# Reading a minibinder's interface with a DUF433 protein

The target is a DUF433 domain-containing protein from a Dehalococcoidia bacterium: MEKIVEDFIEIGPDGTAYLRGTDIAVADIIFVYNNSGGSFAAIARHFPELSEEQVDAAFLYFEENTAQVYRDLSNRY

The starting binder is an 80-residue miniprotein: SEEDLDSLKDRWKERIIELLRRDFEKYVSILEESDGEGDEEDIEILKPILFEIVQMLMNLDPGADIPEEVEEIIDRILNN

Folding the sequences together gives this model.
Amino acid sequence: MEKIVEDFIEIGPDGTAYLRGTDIAVADIIFVYNNSGGSFAAIARHFPELSEEQVDAAFLYFEENTAQVYRDLSNRY
Amino acid sequence: SEEDLDSLKDRWKERIIELLRRDFEKYVSILEESDGEGDEEDIEILKPILFEIVQMLMNLDPGADIPEEVEEIIDRILNN
Repeated sequence: MEKIVEDFIEIGPDGTAYLRGTDIAVADIIFVYNNSGGSFAAIARHFPELSEEQVDAAFLYFEENTAQVYRDLSNRY
Repeated sequence: SEEDLDSLKDRWKERIIELLRRDFEKYVSILEESDGEGDEEDIEILKPILFEIVQMLMNLDPGADIPEEVEEIIDRILNN
């Protein structure tokens, strides 16, 4: 089983982690998750274009790269 | 839709909380080691990260007890 995170996540020129092919940052997904009290339904409503795989990859990225995501959250929010 | 992401709830709910707690302990340990004069710029970088972690824990696990040492560290950060 390969690491699917690399297939779905790309680091932008500003150093922010994005879902590949979108302008949606991993931090954006984590922000909505946190502000909703841990609701995946809230993520689906805010980002209806995202697939289950894309959201799962964002969480996998966060788990492996927490410091980067905390910085992205701080820089964006 | 909500149903499309429902399978992720069980996968991530507790994992994210455990991850946040582990990171909190790590960064608190760093701050406690630098409570002297050595790394004042590291403290300024870590404060907003620690506030972010605490905010997320309070939102995601609001019924959990916050250890007393965590409350003391939060108070110290707010007062500095």

The site is mostly helical. Binder helix 1 runs past the target's Phe40, Phe59 and Phe62 and its acidic Glu52, Asp56 and Glu63, while helix 2 meets the target's Tyr33, Asn34, Tyr70 and Leu73. Every structure and outcome here is a model's prediction, plausible but untested by experiment.

Each mutant is compared with the current lead, initially the starting binder.

## 1. S1N/L19N

Binder Ser1 grazes target Ala44, and Leu19 rests against target Phe62, Glu63 and Thr66. Would these replacements be expected to raise or lower predicted binding?

Result: Lower it sharply, by prediction. The model finds no reliable placement for this mutant. Putting a polar amide against an aromatic ring at position 19 is the likelier cause, although neither replacement is tested alone.

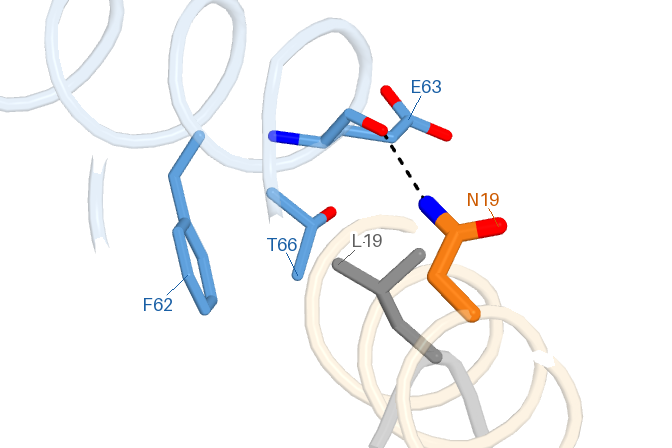
L19N beside target Phe62, Glu63 and Thr66, with the old side chain gray, the new one orange and target residues blue. Dashes in these pictures mark polar contacts in a single prediction; the text counts only contacts that most of the models share.

## 2. K9Y/R15I

In helix 1, Lys9 lies against target Phe40 and Arg15 forms a salt bridge with target Glu63. What's the verdict?

Result: Neutral, with predicted binding about unchanged. Tyr9 still meets Phe40, while Ile15 only brushes Glu63. The salt bridge seems dispensable here, perhaps because water competes for such charges.

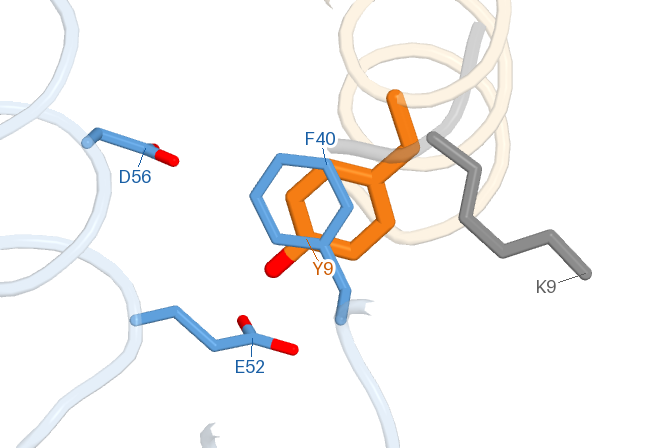
K9Y with target Phe40, Glu52 and Asp56.

## 3. E2N/L8M

Binder Glu2 touches target Ala41 and pairs with Arg45; binder Leu8 nestles among target Phe40, Glu52, Val55 and Asp56. Is this mutant better, worse or the same?

Result: Much the same, the model predicts. Neither new residue holds a lasting contact, and binder Leu5 loses packing too. New hydrogen bonds from binder Lys13 and Met56 to target Gly37 and Asn34, respectively, may compensate.

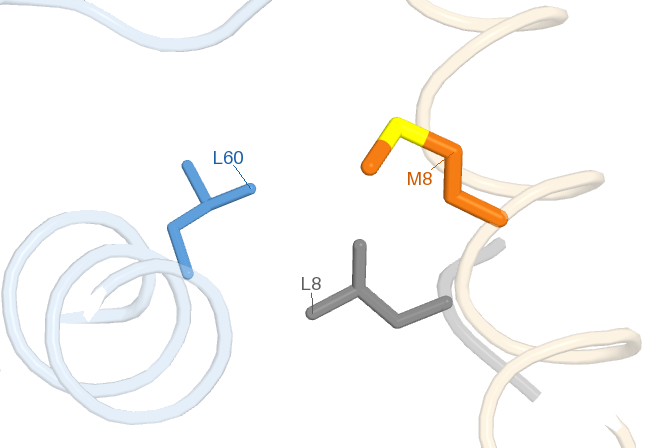
L8M near target Leu60, with the old binder laid onto the new pose.

## 4. K9R/L60I

Binder Lys9 meets target Phe40, and binder Leu60, in helix 2, covers target Tyr33 and Gly37. True or false: this pair is predicted to cost some binding.

Result: False; predicted binding is retained. Arg9 only skims Phe40, and Ile60 keeps Tyr33 but leaves Gly37. Both replacements preserve the side chain's character, which may be enough.

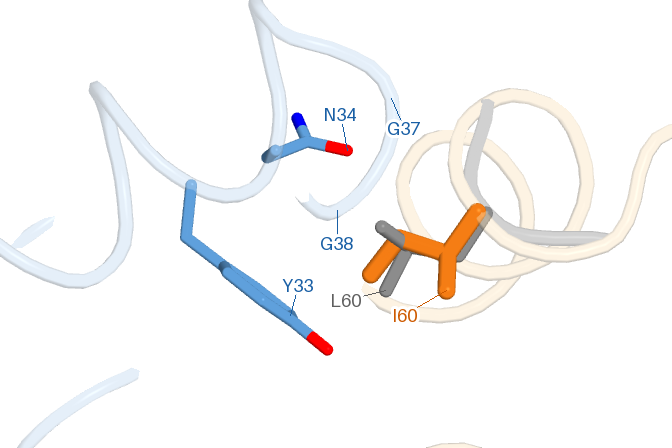
L60I with target Tyr33, Asn34, Gly37 and Gly38.

## 5. W12L/L19H

Binder Trp12 spans target Phe40, Phe59, Leu60 and Glu63 and hydrogen-bonds to Asp56. Binder Leu19 sits on target Phe62, Glu63 and Thr66. Should modelled binding rise or fall?

Result: It is predicted to fall steeply, and no dependable pose emerges. Leucine lacks tryptophan's reach and hydrogen-bond donor, while histidine makes position 19 more polar. Either could be responsible.

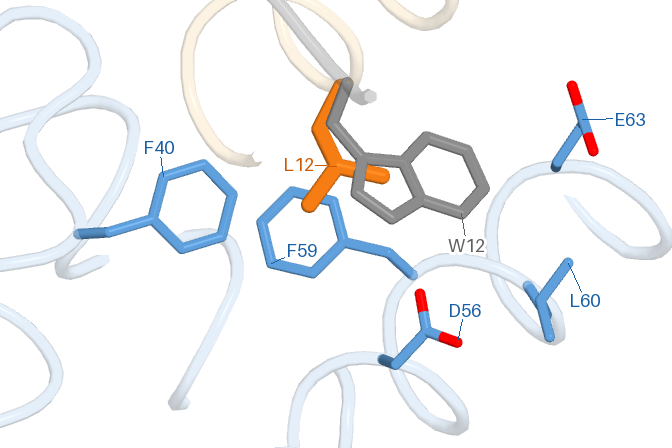
W12L laid onto the earlier design's pose, among target Phe40, Asp56, Phe59, Leu60 and Glu63.

## 6. D4V/I16L

Binder Asp4 hardly reaches target Glu52, whereas Ile16 fits against the target's aromatic Tyr33, Phe59 and Phe62. What's the verdict on this pair?

Result: Neutral; computed binding holds steady. Val4 settles against Glu52, and Leu16 keeps Tyr33 and Phe62 while losing Phe59. A similarly sized hydrocarbon apparently serves these rings adequately.

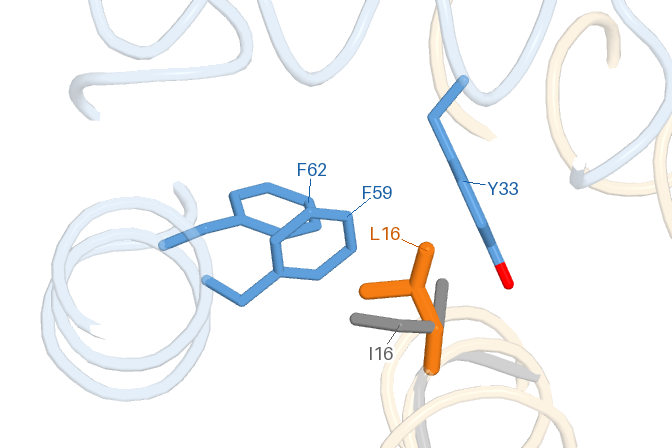
I16L with target Tyr33, Phe59 and Phe62.

## 7. D4L/L8A

Binder Asp4 lies at the fringe of target Glu52, and Leu8 contacts target Phe40, Glu52, Val55 and Asp56. Better, worse or the same as the current lead?

Result: The same, by prediction. Neither new side chain stays on the target, but binder Lys9 now pairs with target Glu52, and Lys13 hydrogen-bonds to target Tyr33 and Gly37. The start of helix 1 seems able to trade one set of contacts for another.

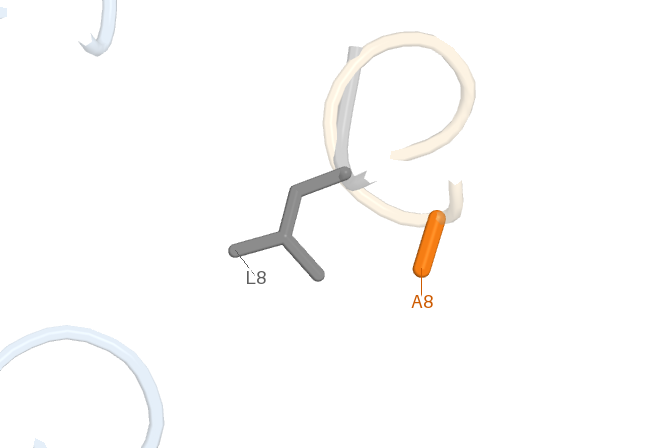
L8A with the old binder laid onto the new pose and no target residue near enough to draw.

## 8. R11Y/N59I

Arg11 in helix 1 forms a salt bridge with target Asp56, and Asn59 in helix 2 hydrogen-bonds to target Asn34. True or false: replacing them weakens predicted binding.

Result: False; modelled binding stays about level. Tyr11 scarcely touches Asp56, and Ile59 leans on Asn34 without the hydrogen bond. Neither polar link looks essential, though a new hydrogen bond from binder Asp6 to target Ser39 may offset their loss.

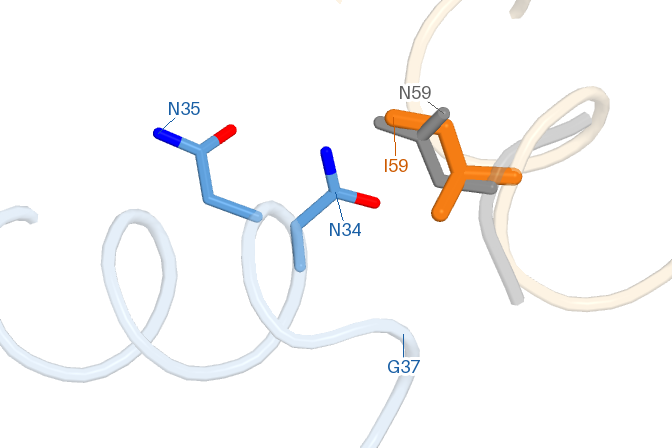
N59I with target Asn34, Asn35 and Gly37.

## 9. L8I/I53V

Binder Leu8 adjoins target Phe40, Glu52, Val55 and Asp56, while Ile53 in helix 2 presses on target Tyr70. Would this pair raise or lower predicted binding?

Result: Neither; it is expected to change little. Ile8 and Val53 keep the same partners, as befits small changes in hydrophobic shape.

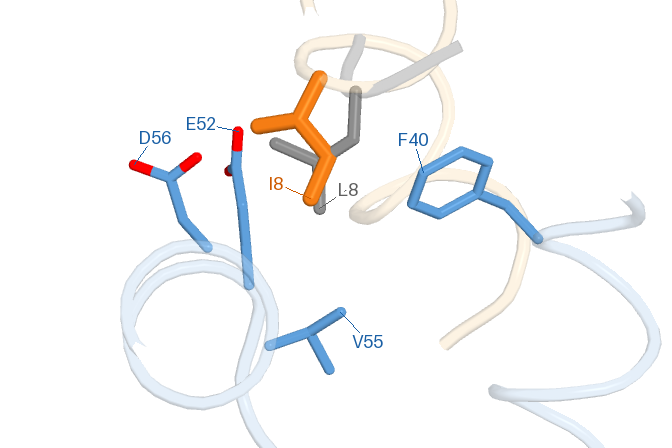
L8I with target Phe40, Glu52, Val55 and Asp56.

## 10. D4W/K13H

In helix 1, Asp4 makes only glancing contact with target Glu52, as does Lys13 with target Tyr33. What's the verdict?

Result: Favourable: predicted binding improves, and this mutant becomes the current lead. Trp4 lies across target Ala44 and Glu52, and His13 hydrogen-bonds to Tyr33. Turning marginal contacts into firm ones plausibly explains the gain, but the credit cannot be divided.

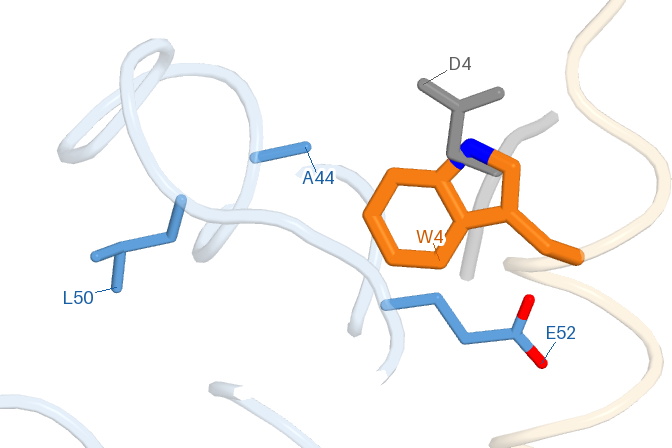
D4W with target Ala44, Leu50 and Glu52, the old binder laid onto the new pose.

## 11. W4F/L5P

In the current lead, Trp4 covers target Ala44 and Glu52, and Leu5 touches target Phe40 and Ala41. Is this mutant better, worse or the same?

Result: About the same in the model. Phe4 keeps tryptophan's partners and adds target Ser51 and Val55, while Pro5 loses steady contact. Proline disrupts helices, but is probably tolerated this near the chain's start.

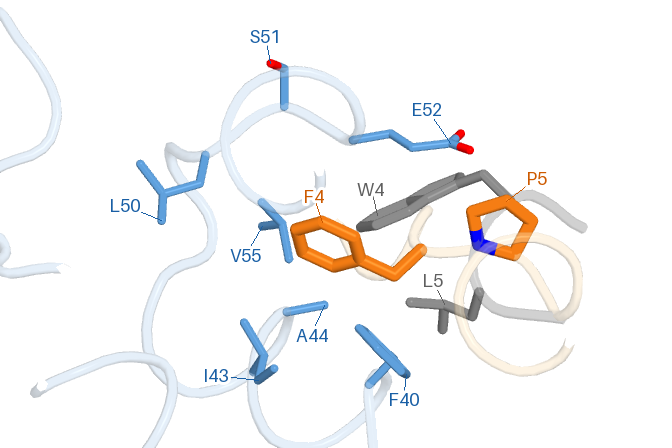
W4F/L5P with target Phe40, Ala44, Ser51, Glu52 and Val55, the old binder laid onto the new pose.

## 12. W12Q/L20F

Binder Trp12 bridges target Phe40, Phe59, Leu60 and Glu63 and donates a hydrogen bond to Asp56. Binder Leu20 meets target Tyr70. True or false: this pair is expected to cost binding.

Result: True, and the predicted loss is large. Phe20 keeps Tyr70 and adds target Phe62, but Gln12 only brushes Phe40 and Glu63, and binder Leu8 loses packing. Uncovering the patch beneath Trp12 seems the main problem, though Phe20 may contribute.

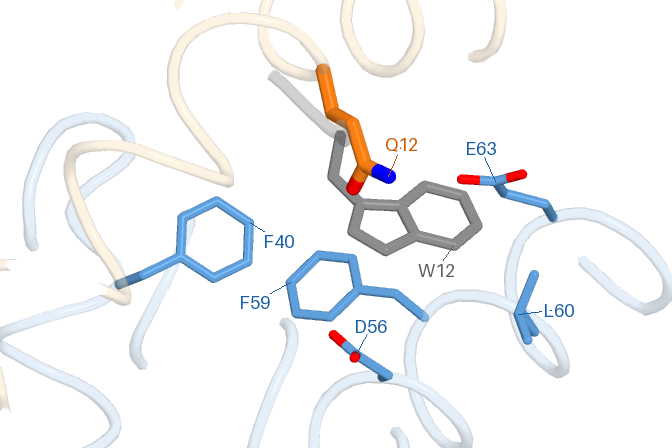
W12Q with target Phe40, Asp56, Phe59, Leu60 and Glu63.

## 13. L5I/I53M

Binder Leu5 rests on target Phe40 and Ala41, and Ile53 on target Tyr70. Would binding be expected to go up or down?

Result: Neither, the model predicts. Ile5 adds target Ala44 and Met53 stays on Tyr70, while binder Met56 slips off target Tyr70 and Leu73. The gains and losses may simply cancel.

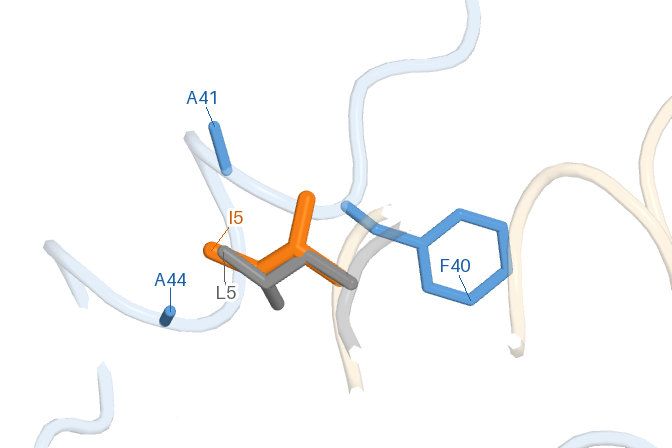
L5I with target Phe40, Ala41 and Ala44.

## 14. P48K/E52W

In helix 2, Pro48 has no lasting target contact, and the binder's own Glu52 just skirts target Tyr70 and Leu73. What's the verdict here?

Result: Favourable: computed binding improves, so the current lead now carries D4W/K13H/P48K/E52W. Trp52 sits against target Phe31, Leu73, Ser74 and Tyr77 and hydrogen-bonds to Ser74, which Lys48 also touches. An indole should suit this largely hydrophobic patch better than a carboxylate, though removing a helix proline may also help.

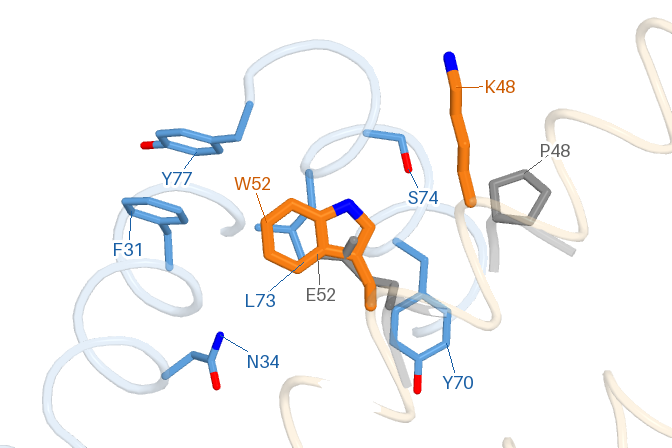
P48K/E52W with target Phe31, Asn34, Tyr70, Leu73, Ser74 and Tyr77.

## 15. W12R/F51Y

Binder Trp12 still covers target Phe40, Phe59, Leu60 and Glu63 and bonds to Asp56; Phe51 in helix 2 has no regular target partner. Better, worse or the same?

Result: The same, as predicted by the model. Arg12 keeps Phe40 and Phe59 and forms salt bridges with Asp56 and Glu63, while Tyr51 stays off the target. Arginine's long chain and flat, charged tip appear to satisfy both the rings and the acids.

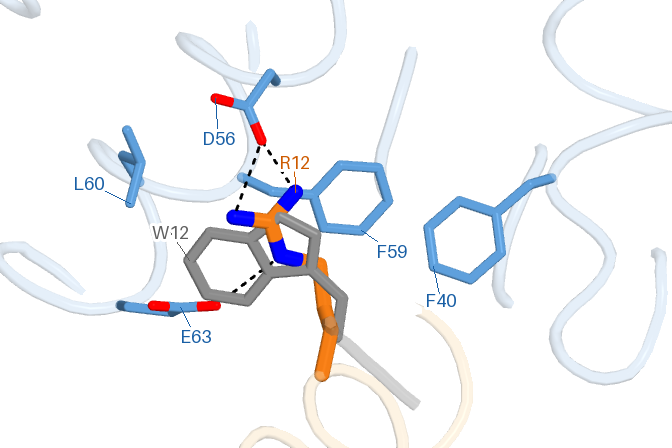
W12R with target Phe40, Asp56, Phe59, Leu60 and Glu63.

## 16. W12R/I49K

Binder Trp12 occupies its aromatic and acidic patch, and Ile49 in helix 2 lies on target Tyr70. True or false: this combination is predicted to lose binding.

Result: True, predicted binding drops. Arg12 has the same partners as in the previous mutant, which casts suspicion on I49K, although F51Y is also absent. Lys49 still touches Tyr70 and binder Leu8 loses packing, so the contacts give no clear cause; a charge may be unwelcome beside that ring.

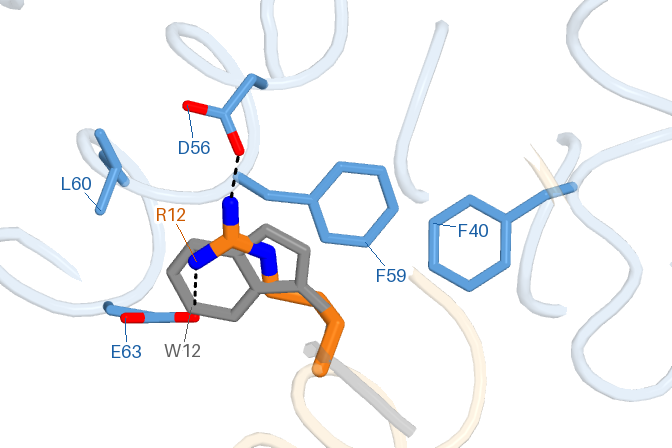
W12R amid target Phe40, Asp56, Phe59, Leu60 and Glu63.

## 17. W12N/I16V

Binder Trp12 reaches from target Phe40 to Glu63, and Ile16 now contacts target Phe59 and Phe62. Would these replacements raise or lower computed binding?

Result: Lower it, the model predicts. Val16 keeps both rings and adds target Tyr33, but Asn12 retains only Phe40. Asparagine is probably too short to span the patch as tryptophan or arginine does, though a cost from I16V is not excluded.

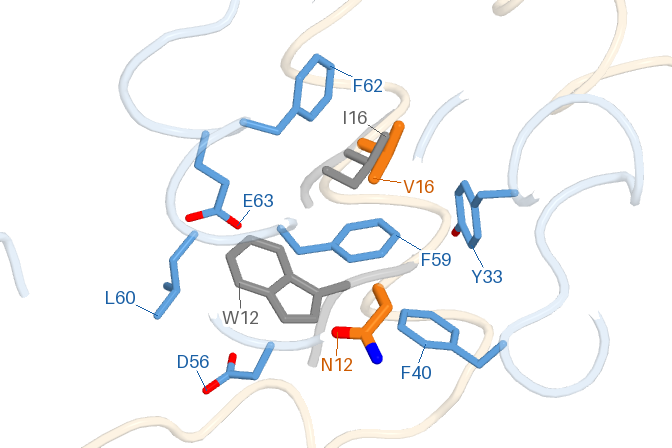
W12N/I16V with target Tyr33, Phe40, Asp56, Phe59, Leu60, Phe62 and Glu63.

## What this target wants

The best design overall is mutant 14, carrying D4W/K13H/P48K/E52W. It has a confidently modelled interface and is predicted to bind better than the starting binder.

Its sequence is: SEEWLDSLKDRWHERIIELLRRDFEKYVSILEESDGEGDEEDIEILKKILFWIVQMLMNLDPGADIPEEVEEIIDRILNN

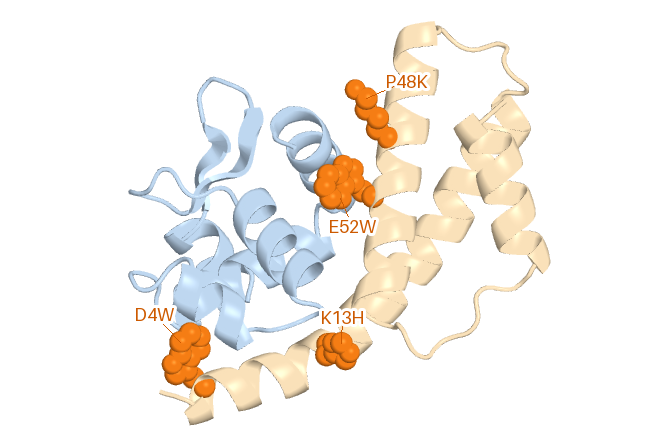
The final complex, with the target pale blue, the binder pale orange and side chains that differ from the start as orange spheres.

The predictions favor a long side chain at binder position 12 that covers target Phe40 and Phe59 while bonding to Asp56. Tryptophan serves, and arginine can. They also favor hydrophobic residues at binder positions 16 and 19 against target Phe62, and at 20, 49 and 53 around target Tyr70.

The predicted gains come in pairs, at positions that previously made little or no contact. One combines an aromatic at binder position 4, over target Ala44 and Glu52, with His13 bonding to target Tyr33. The other combines binder Lys48 with Trp52, which reaches target Phe31, Leu73, Ser74 and Tyr77. Binder positions 5, 8 and 9 and the polar links from 11, 15 and 59 appear more forgiving.

Although every loss involves paired replacements, the predictions argue against leucine, glutamine or asparagine at binder position 12, polar residues at 19, and lysine at 49.